# Fitting a helical minibinder to a mycobacterial Hsp90 activator homologue

A phenylalanine, flanked by arginines on a helix, is the landmark of this site. It belongs to the Activator of Hsp90 ATPase homologue 1/2-like C-terminal domain-containing protein of Mycobacteroides salmoniphilum.

Target: MSAGAHHSLTLGQFYPHPPEIVWPTLISEEFILDHWAQELGGPLIARTGLSVELKTFPIPGISPSGLLDCEFLDIQPNERLMFRITGVNAAPSTLTGSWTLASQGRGTYLSFTLAGFATDQRSHQFARRLITLAVDHLLRRIRQHFDDQPR

Starting 69-residue binder: MPRRQRVTEEEVERAERQYRQVAADLREYMRRSDDPNSRASQRGMRRLVERTADDIREMRRRLREQRRQ

Backbone model:
Amino acid sequence: MSAGAHHSLTLGQFYPHPPEIVWPTLISEEFILDHWAQELGGPLIARTGLSVELKTFPIPGISPSGLLDCEFLDIQPNERLMFRITGVNAAPSTLTGSWTLASQGRGTYLSFTLAGFATDQRSHQFARRLITLAVDHLLRRIRQHFDDQPR
Amino acid sequence: MPRRQRVTEEEVERAERQYRQVAADLREYMRRSDDPNSRASQRGMRRLVERTADDIREMRRRLREQRRQ
């Protein structure tokens, strides 16, 4: 049984666009491959019950090779994307994550949560901080994507 | 006309704190690791850390630009 917030990471970012504009960046193969995954092991079909393998940056304690299995747990378009991440060829370590989109005025507050980091493993503490850097970079790239679009 | 979201001092300071923590973690990981597979992992992690440093430099540049306007 894990204690709540100190076993998880949470990040958020406001975008001045409605959720239906922001949502596609979360499930776009092109956007994912540009910013945080090196390879996809097959087509990305964001549908509950389906999975995709992906190669990311190395994650200590979870997947030092960067190989992951990502299973979609709950998909509510324009609102919520929940998933489970399991490291391939590593000790069985499973993280549960979610992206949530909340309307704020004419924009969207996009939130990311990832839970399941063991408090008694230094590698998991490192993994949590490393993933935080990667997701923070992704959130900035999404912002730049929208900033670069003509209006 | 493109609309650009502003960079805040708090955002930059947060990124800098996160960067320092991860850079320290990476140094410790490299000191303890002697596995050949660890070398590829170390390079991948270093690349992410370097990318973050680049991001922070750009954020600082933009913050200075915003303050002159």

That phenylalanine, F126, forms a hydrophobic surface with target L130, L133 and the loop residues F57, P58 and P60. Beyond lie H137, R140 and R143. The binder lays two helices across this site.

Structures and binding changes alike are computed here, not measured in the lab. Each design modifies the best so far, the incumbent. Substituted residues are always the binder's, and their contact partners the target's.

## Design 1

The substitutions are Q21Y+L26G+L48M+M59L. Originally Q21 rests against R129, L26 against F126, L48 against F57, L130 and A134, and M59 against R140. Predicted affinity worsens.

Y21 and G26 only graze their partners, while M48 adds L133 and L59 keeps R140. Glycine removes hydrophobic surface and favors helices poorly, making it a plausible but unproven culprit.

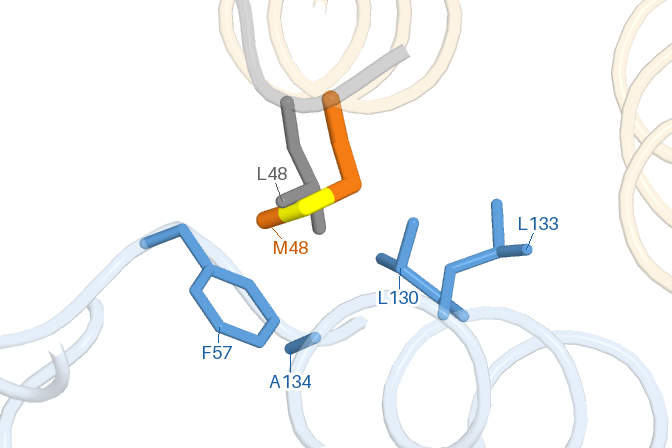
L48M beside target F57, L130, L133 and A134, with the old side chain gray, the new orange and target residues blue. Only one of the repeated predictions is pictured each time, with dashes for its possible hydrogen bonds; the text counts only contacts that most of the models share.

## Design 2

In R6Q+V22Y+D25W+T52Y, the outgoing R6 brushes R143, V22 contacts R129, L130 and L133, D25 meets F126 and salt-bridges R129, and T52 touches L133. The computed outcome is a steep decline in binding.

No reliable placement emerges. Three large aromatics may simply not fit where compact residues sat.

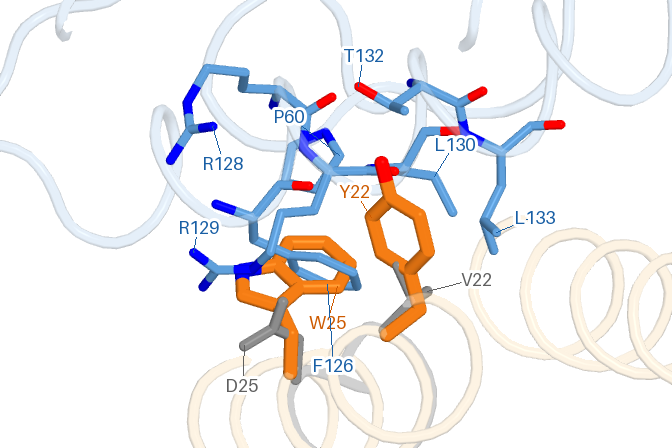
V22Y+D25W overlaid on the incumbent's pose, near target F126, R129, L130 and L133.

## Design 3

S41A alters a second-helix serine that touches P58 and hydrogen-bonds to the P64 backbone. The model estimates that it boosts binding, and this becomes the incumbent.

A41 keeps P58 and gives up the hydrogen bond. Alanine's helix preference and its nonpolar fit against proline probably outweigh that loss.

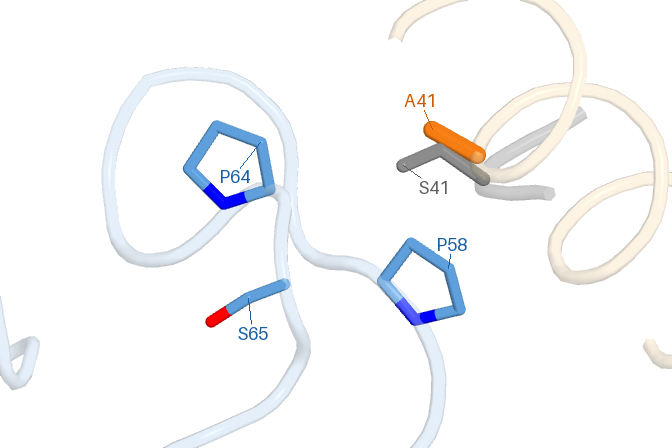
S41A beside target P58, P64 and S65.

## Design 4

Next comes R3N+A15V+N37Y+M59L. R3 skims D147, A15 and N37 have no consistent partner, and M59 leans on R140. Predicted binding surpasses the incumbent's, so all four substitutions are carried forward with S41A.

Y37 lies against P64 and S65 and hydrogen-bonds to the S65 backbone. V15 grazes D136 and R140, N3 brushes D147 and R151, and L59 retains R140. The tyrosine is the most visible change, but this design cannot assign credit.

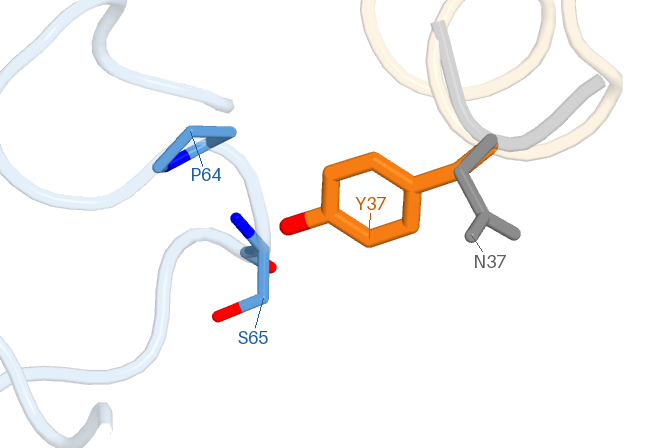
N37Y beside target P64 and S65.

## Design 5

R51A truncates a second-helix arginine lying against H137. It renders the binder less potent in the model.

A51 hardly reaches H137. Elsewhere, binder L26 loses F126 and Y37 loses its hydrogen bond, although V15 and L48 gain contacts. Arginine's long side chain likely provides useful cover for the histidine.

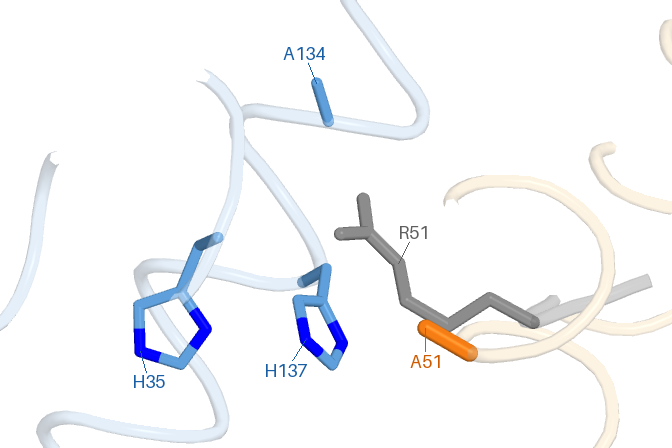
R51A beside target H35, A134 and H137.

## Design 6

Q18F replaces a first-helix glutamine resting on T132. Predicted affinity worsens sharply.

F18 keeps T132 and adds L11 and D136, so lost contact is not the explanation. Perhaps the ring shields the D136 carboxylate from water without offering a hydrogen bond in return.

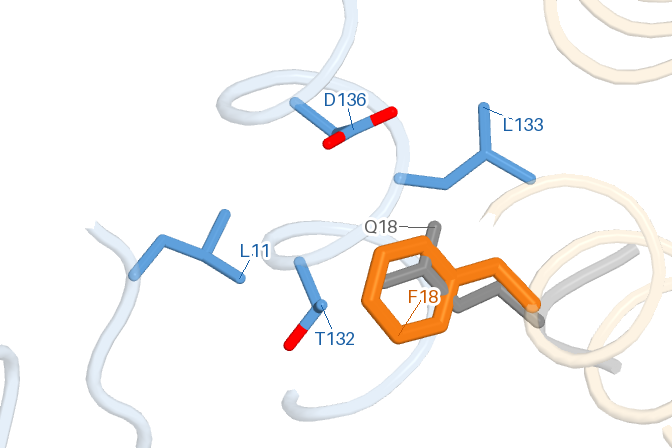
Q18F among target L11, T132, L133 and D136.

## Design 7

Before N3Y+M45I+R51T+D55F, N3 skims D147 and R151, M45 nestles among P58, P60 and F126, and R51 covers H137. D55 hydrogen-bonds to H137 and salt-bridges R140. The modelled result is a large decline in binding.

The binder's position becomes uncertain. Phenylalanine cannot reproduce D55's polar bonds, and branched isoleucine may lack methionine's reach, but the effects cannot be separated.

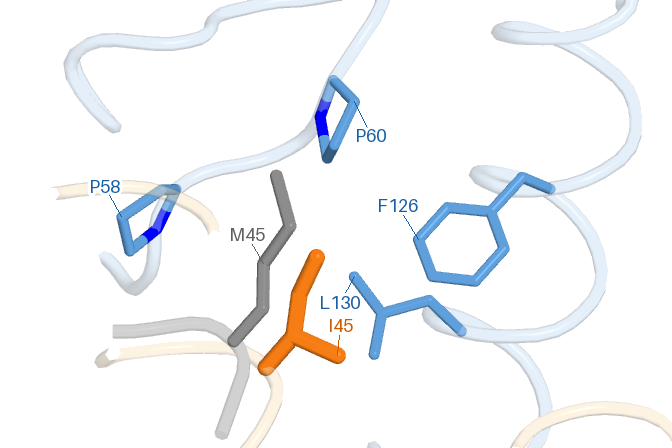
M45I with target P58, P60, F126 and L130.

## Design 8

E11I+D25Q+R32Y+L59N changes E11 and D25, which salt-bridge R143 and R129 respectively, along with R32, near the like-charged R122, and L59, against R140. The model estimates greatly diminished binding.

It finds no dependable arrangement. Neutralizing two acids opposite an arginine-rich surface is a likely contributor.

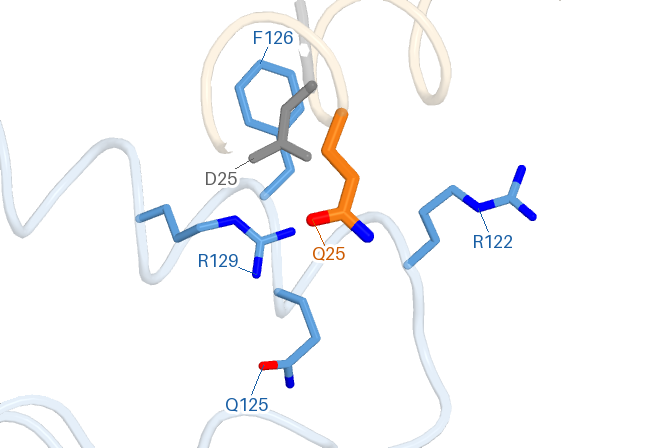
D25Q overlaid on the incumbent's pose, near target R122, F126 and R129.

## Design 9

L48M returns alone, at a leucine now touching F57 and L130. Predicted binding resembles that of the incumbent, which stays.

M48 holds both partners and adds A134. This hydrophobic patch seems to accept either side chain, suggesting that the decline in design 1 involved the other substitutions.

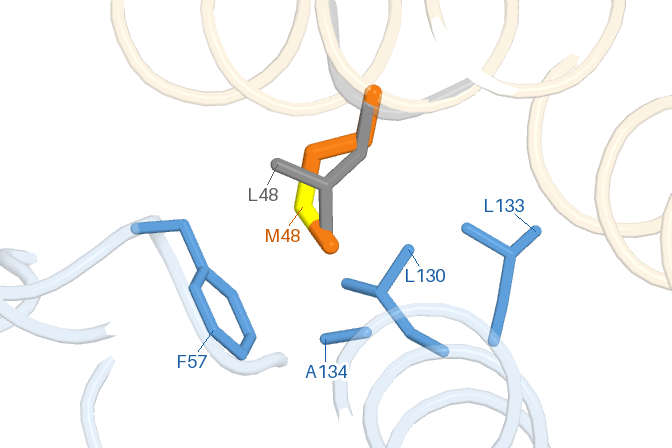
L48M among target F57, L130, L133 and A134.

## Design 10

R51W puts tryptophan in place of the arginine covering H137. It leaves the binder far less potent by prediction.

W51 keeps H137 and reaches H35, so the contacts do not explain the drop. Since alanine also loses ground, the position may need arginine's charge or flexibility more than bulk.

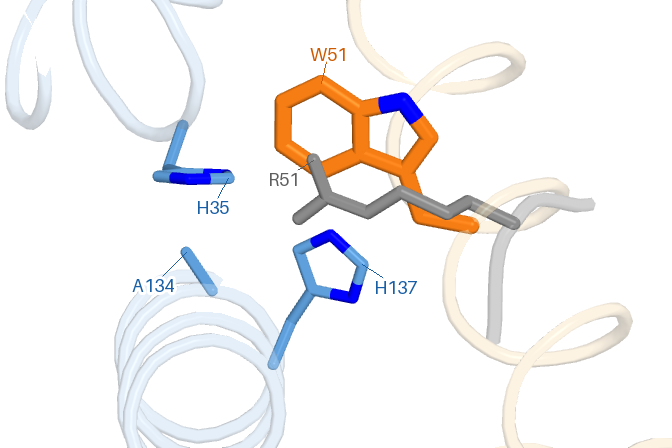
R51W beside target H35, A134 and H137.

## Design 11

In V22R+L26F+Y37D+R62I, the outgoing V22 sits against R129, L130 and L133, L26 against F126, and Y37 against P64 and S65, while R62 lies near R143. Computed affinity falls steeply.

There is no trustworthy complex to inspect. One suspect is R22, which would force a long, positive side chain against leucines and beside another arginine.

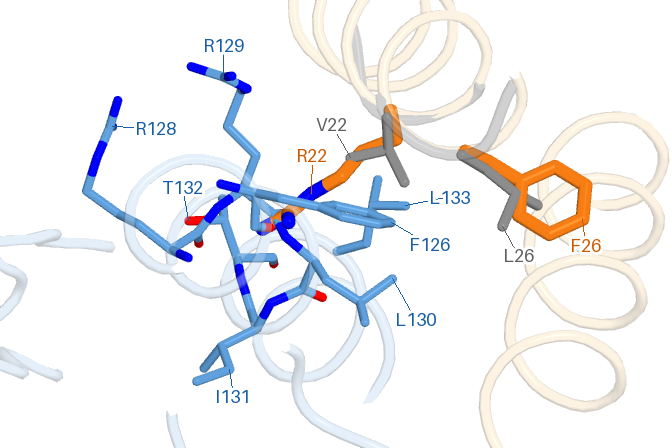
V22R+L26F overlaid on the incumbent's pose, near target F126, R129, L130 and L133.

## Design 12

Y37N reverts the tyrosine that contacts P64 and S65 and hydrogen-bonds to the latter's backbone. The predicted outcome is essentially no change, and the incumbent keeps Y37.

N37 has no lasting partner. The tyrosine's contacts thus appear dispensable, and the gain in design 4 probably owes more to some part of R3N+A15V+M59L.

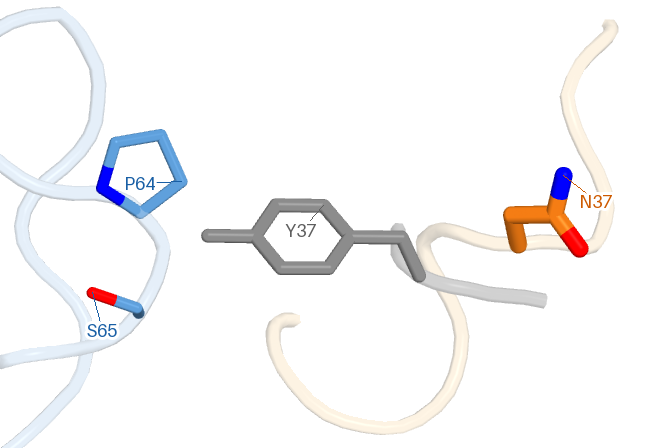
Y37N beside target P64 and S65.

## Design 13

E28I replaces a glutamate that salt-bridges R122 in the starting design but only grazes it in the incumbent. The model estimates that binding is about unchanged, and E28 stays.

I28 makes no persistent contact. This marginal position presumably has little to lose.

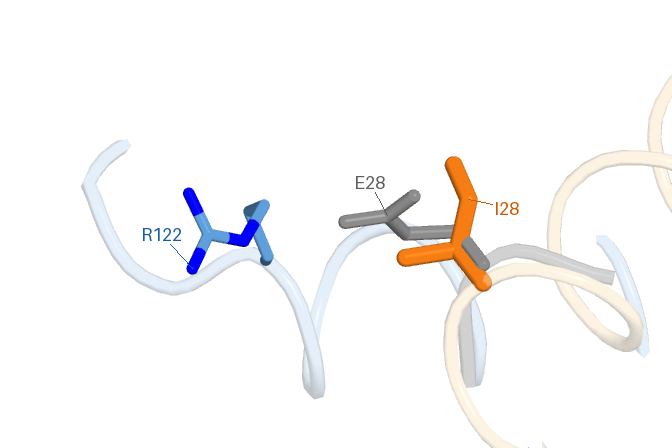
E28I near target R122.

## Design 14

D25L+Y29D+R32K+A41G involves D25 and Y29, both against F126, with D25 also paired to R129. R32 lies near R122, and A41 touches P58. Predicted binding trails the incumbent's by a wide margin.

The binder cannot be placed with confidence. Removing the salt-bridging acid, swapping an aromatic neighbor of F126 for a charge, and loosening a helix with glycine could each contribute.

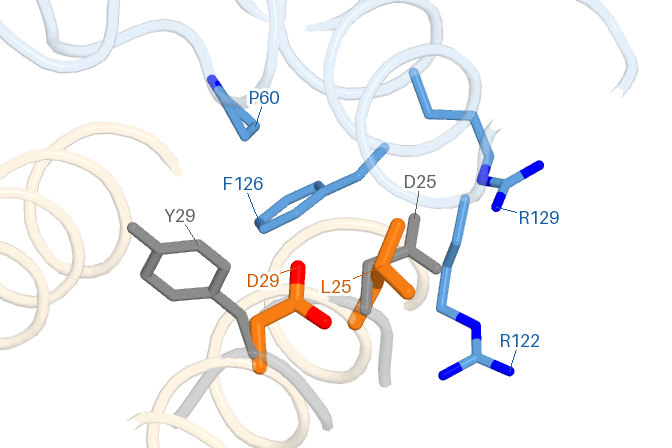
D25L+Y29D overlaid on the incumbent's pose, near target P60, R122, F126 and R129.

## Design 15

L26I exchanges the leucine against F126 for its isomer. This makes the binder less potent in the model.

I26 still meets F126, while binder Y37 loses its hydrogen bond to S65, a weak explanation given design 12. Branching next to the backbone may suit the helix, or the fit against the ring, less well.

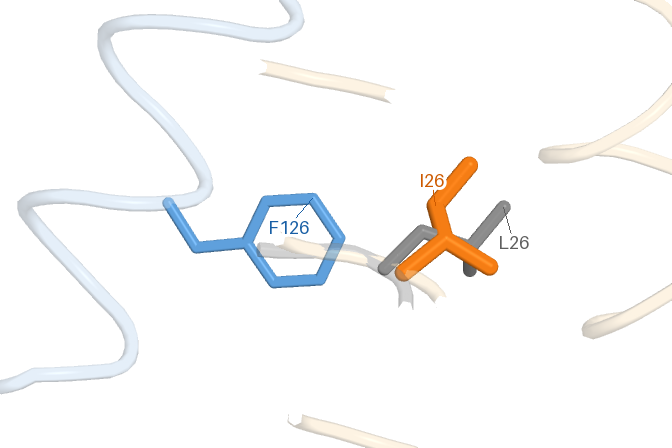
L26I beside target F126.

## Design 16

E11D shortens the first-helix acid that salt-bridges R143. Predicted affinity is maintained, and the incumbent stands.

D11 has no stable partner, and binder R4 and Q5 lose contacts with D147 and F14 respectively. Meanwhile binder N3 gains a backbone hydrogen bond to R143, and Q18 bonds to D136. Either the bridge matters little or these adjustments compensate.

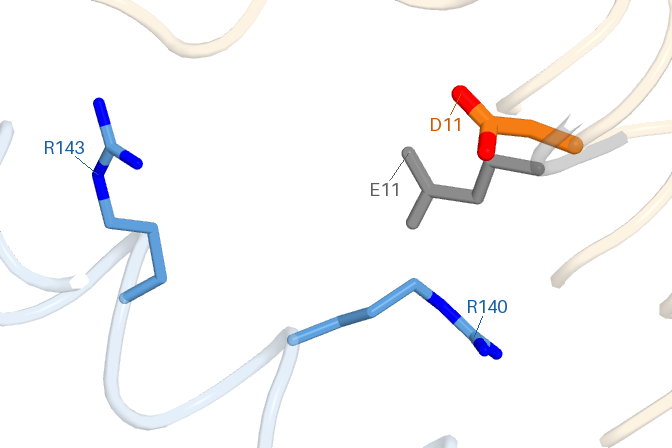
E11D near target R140 and R143.

## Design 17

Before R14P+V15L+D25E+Y37F, R14 salt-bridges D136 near R140, V15 brushes both, D25 engages F126 and R129, and Y37 lies on P64 and S65. The computed outcome is a severe decline in binding.

No convincing binding geometry results. Proline is a natural suspect, since it removes a charge pair and interrupts helical hydrogen bonding, but it is not tested alone.

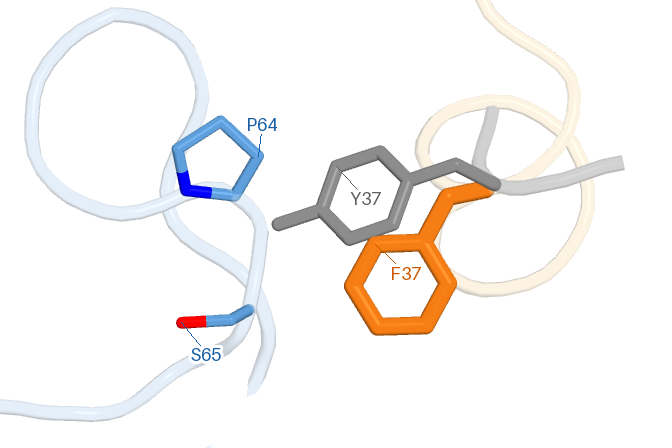
Y37F overlaid on the incumbent's pose, beside target P64 and S65.

## Design 18

V15A+Y37N+A41S+R51G restores three starting residues and introduces a glycine. V15 skims D136 and R140, Y37 meets P64 and S65, A41 touches P58, and R51 covers H137. The model estimates diminished binding.

A15 just reaches R140, N37 and G51 lack regular partners, and S41 regains its hydrogen bond to P64. The decline is consistent with the earlier single substitutions at positions 41 and 51, though their shares here are unknown.

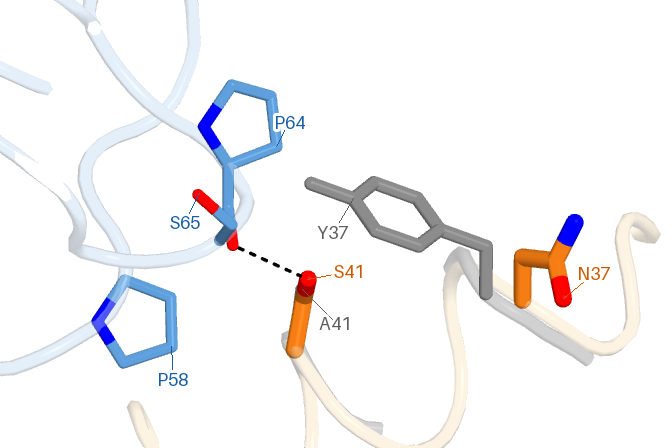
A41S+Y37N beside target P58, P64 and S65.

## What the target wants

The best predicted binder is design 4, which differs from the start by R3N+A15V+N37Y+S41A+M59L.

Final sequence: MPNRQRVTEEEVERVERQYRQVAADLREYMRRSDDPYSRAAQRGMRRLVERTADDIRELRRRLREQRRQ

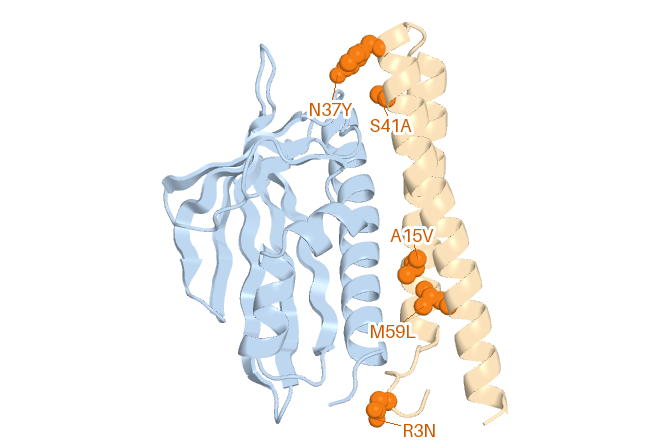
The final complex, with the target pale blue, the binder pale orange and side chains that differ from the start as orange spheres.

The predictions favor a closely fitted hydrophobic center. Binder L26, Y29 and M45 surround target F126, compact V22 and T52 meet L133, and leucine or methionine at binder position 48 covers F57 and L130. Single substitutions favor leucine over isoleucine at 26 and alanine over serine at 41.

Around that center they favor polar partners: glutamine over phenylalanine at binder position 18, and arginine over alanine or tryptophan at 51, beside target H137. Binder D25, D55 and R14 pair with target R129, R140 and D136 and look worth keeping, although they change only in combination with other residues. Binder positions 11, 28 and 37 tolerate the single substitutions tried.

The predictions disfavor designs that crowd the center with bulky residues, put charges in place of its hydrophobic ones, or bring glycine or proline into the helices, with the same caution about combined substitutions. Extra contacts alone are a poor guide to predicted binding at this site.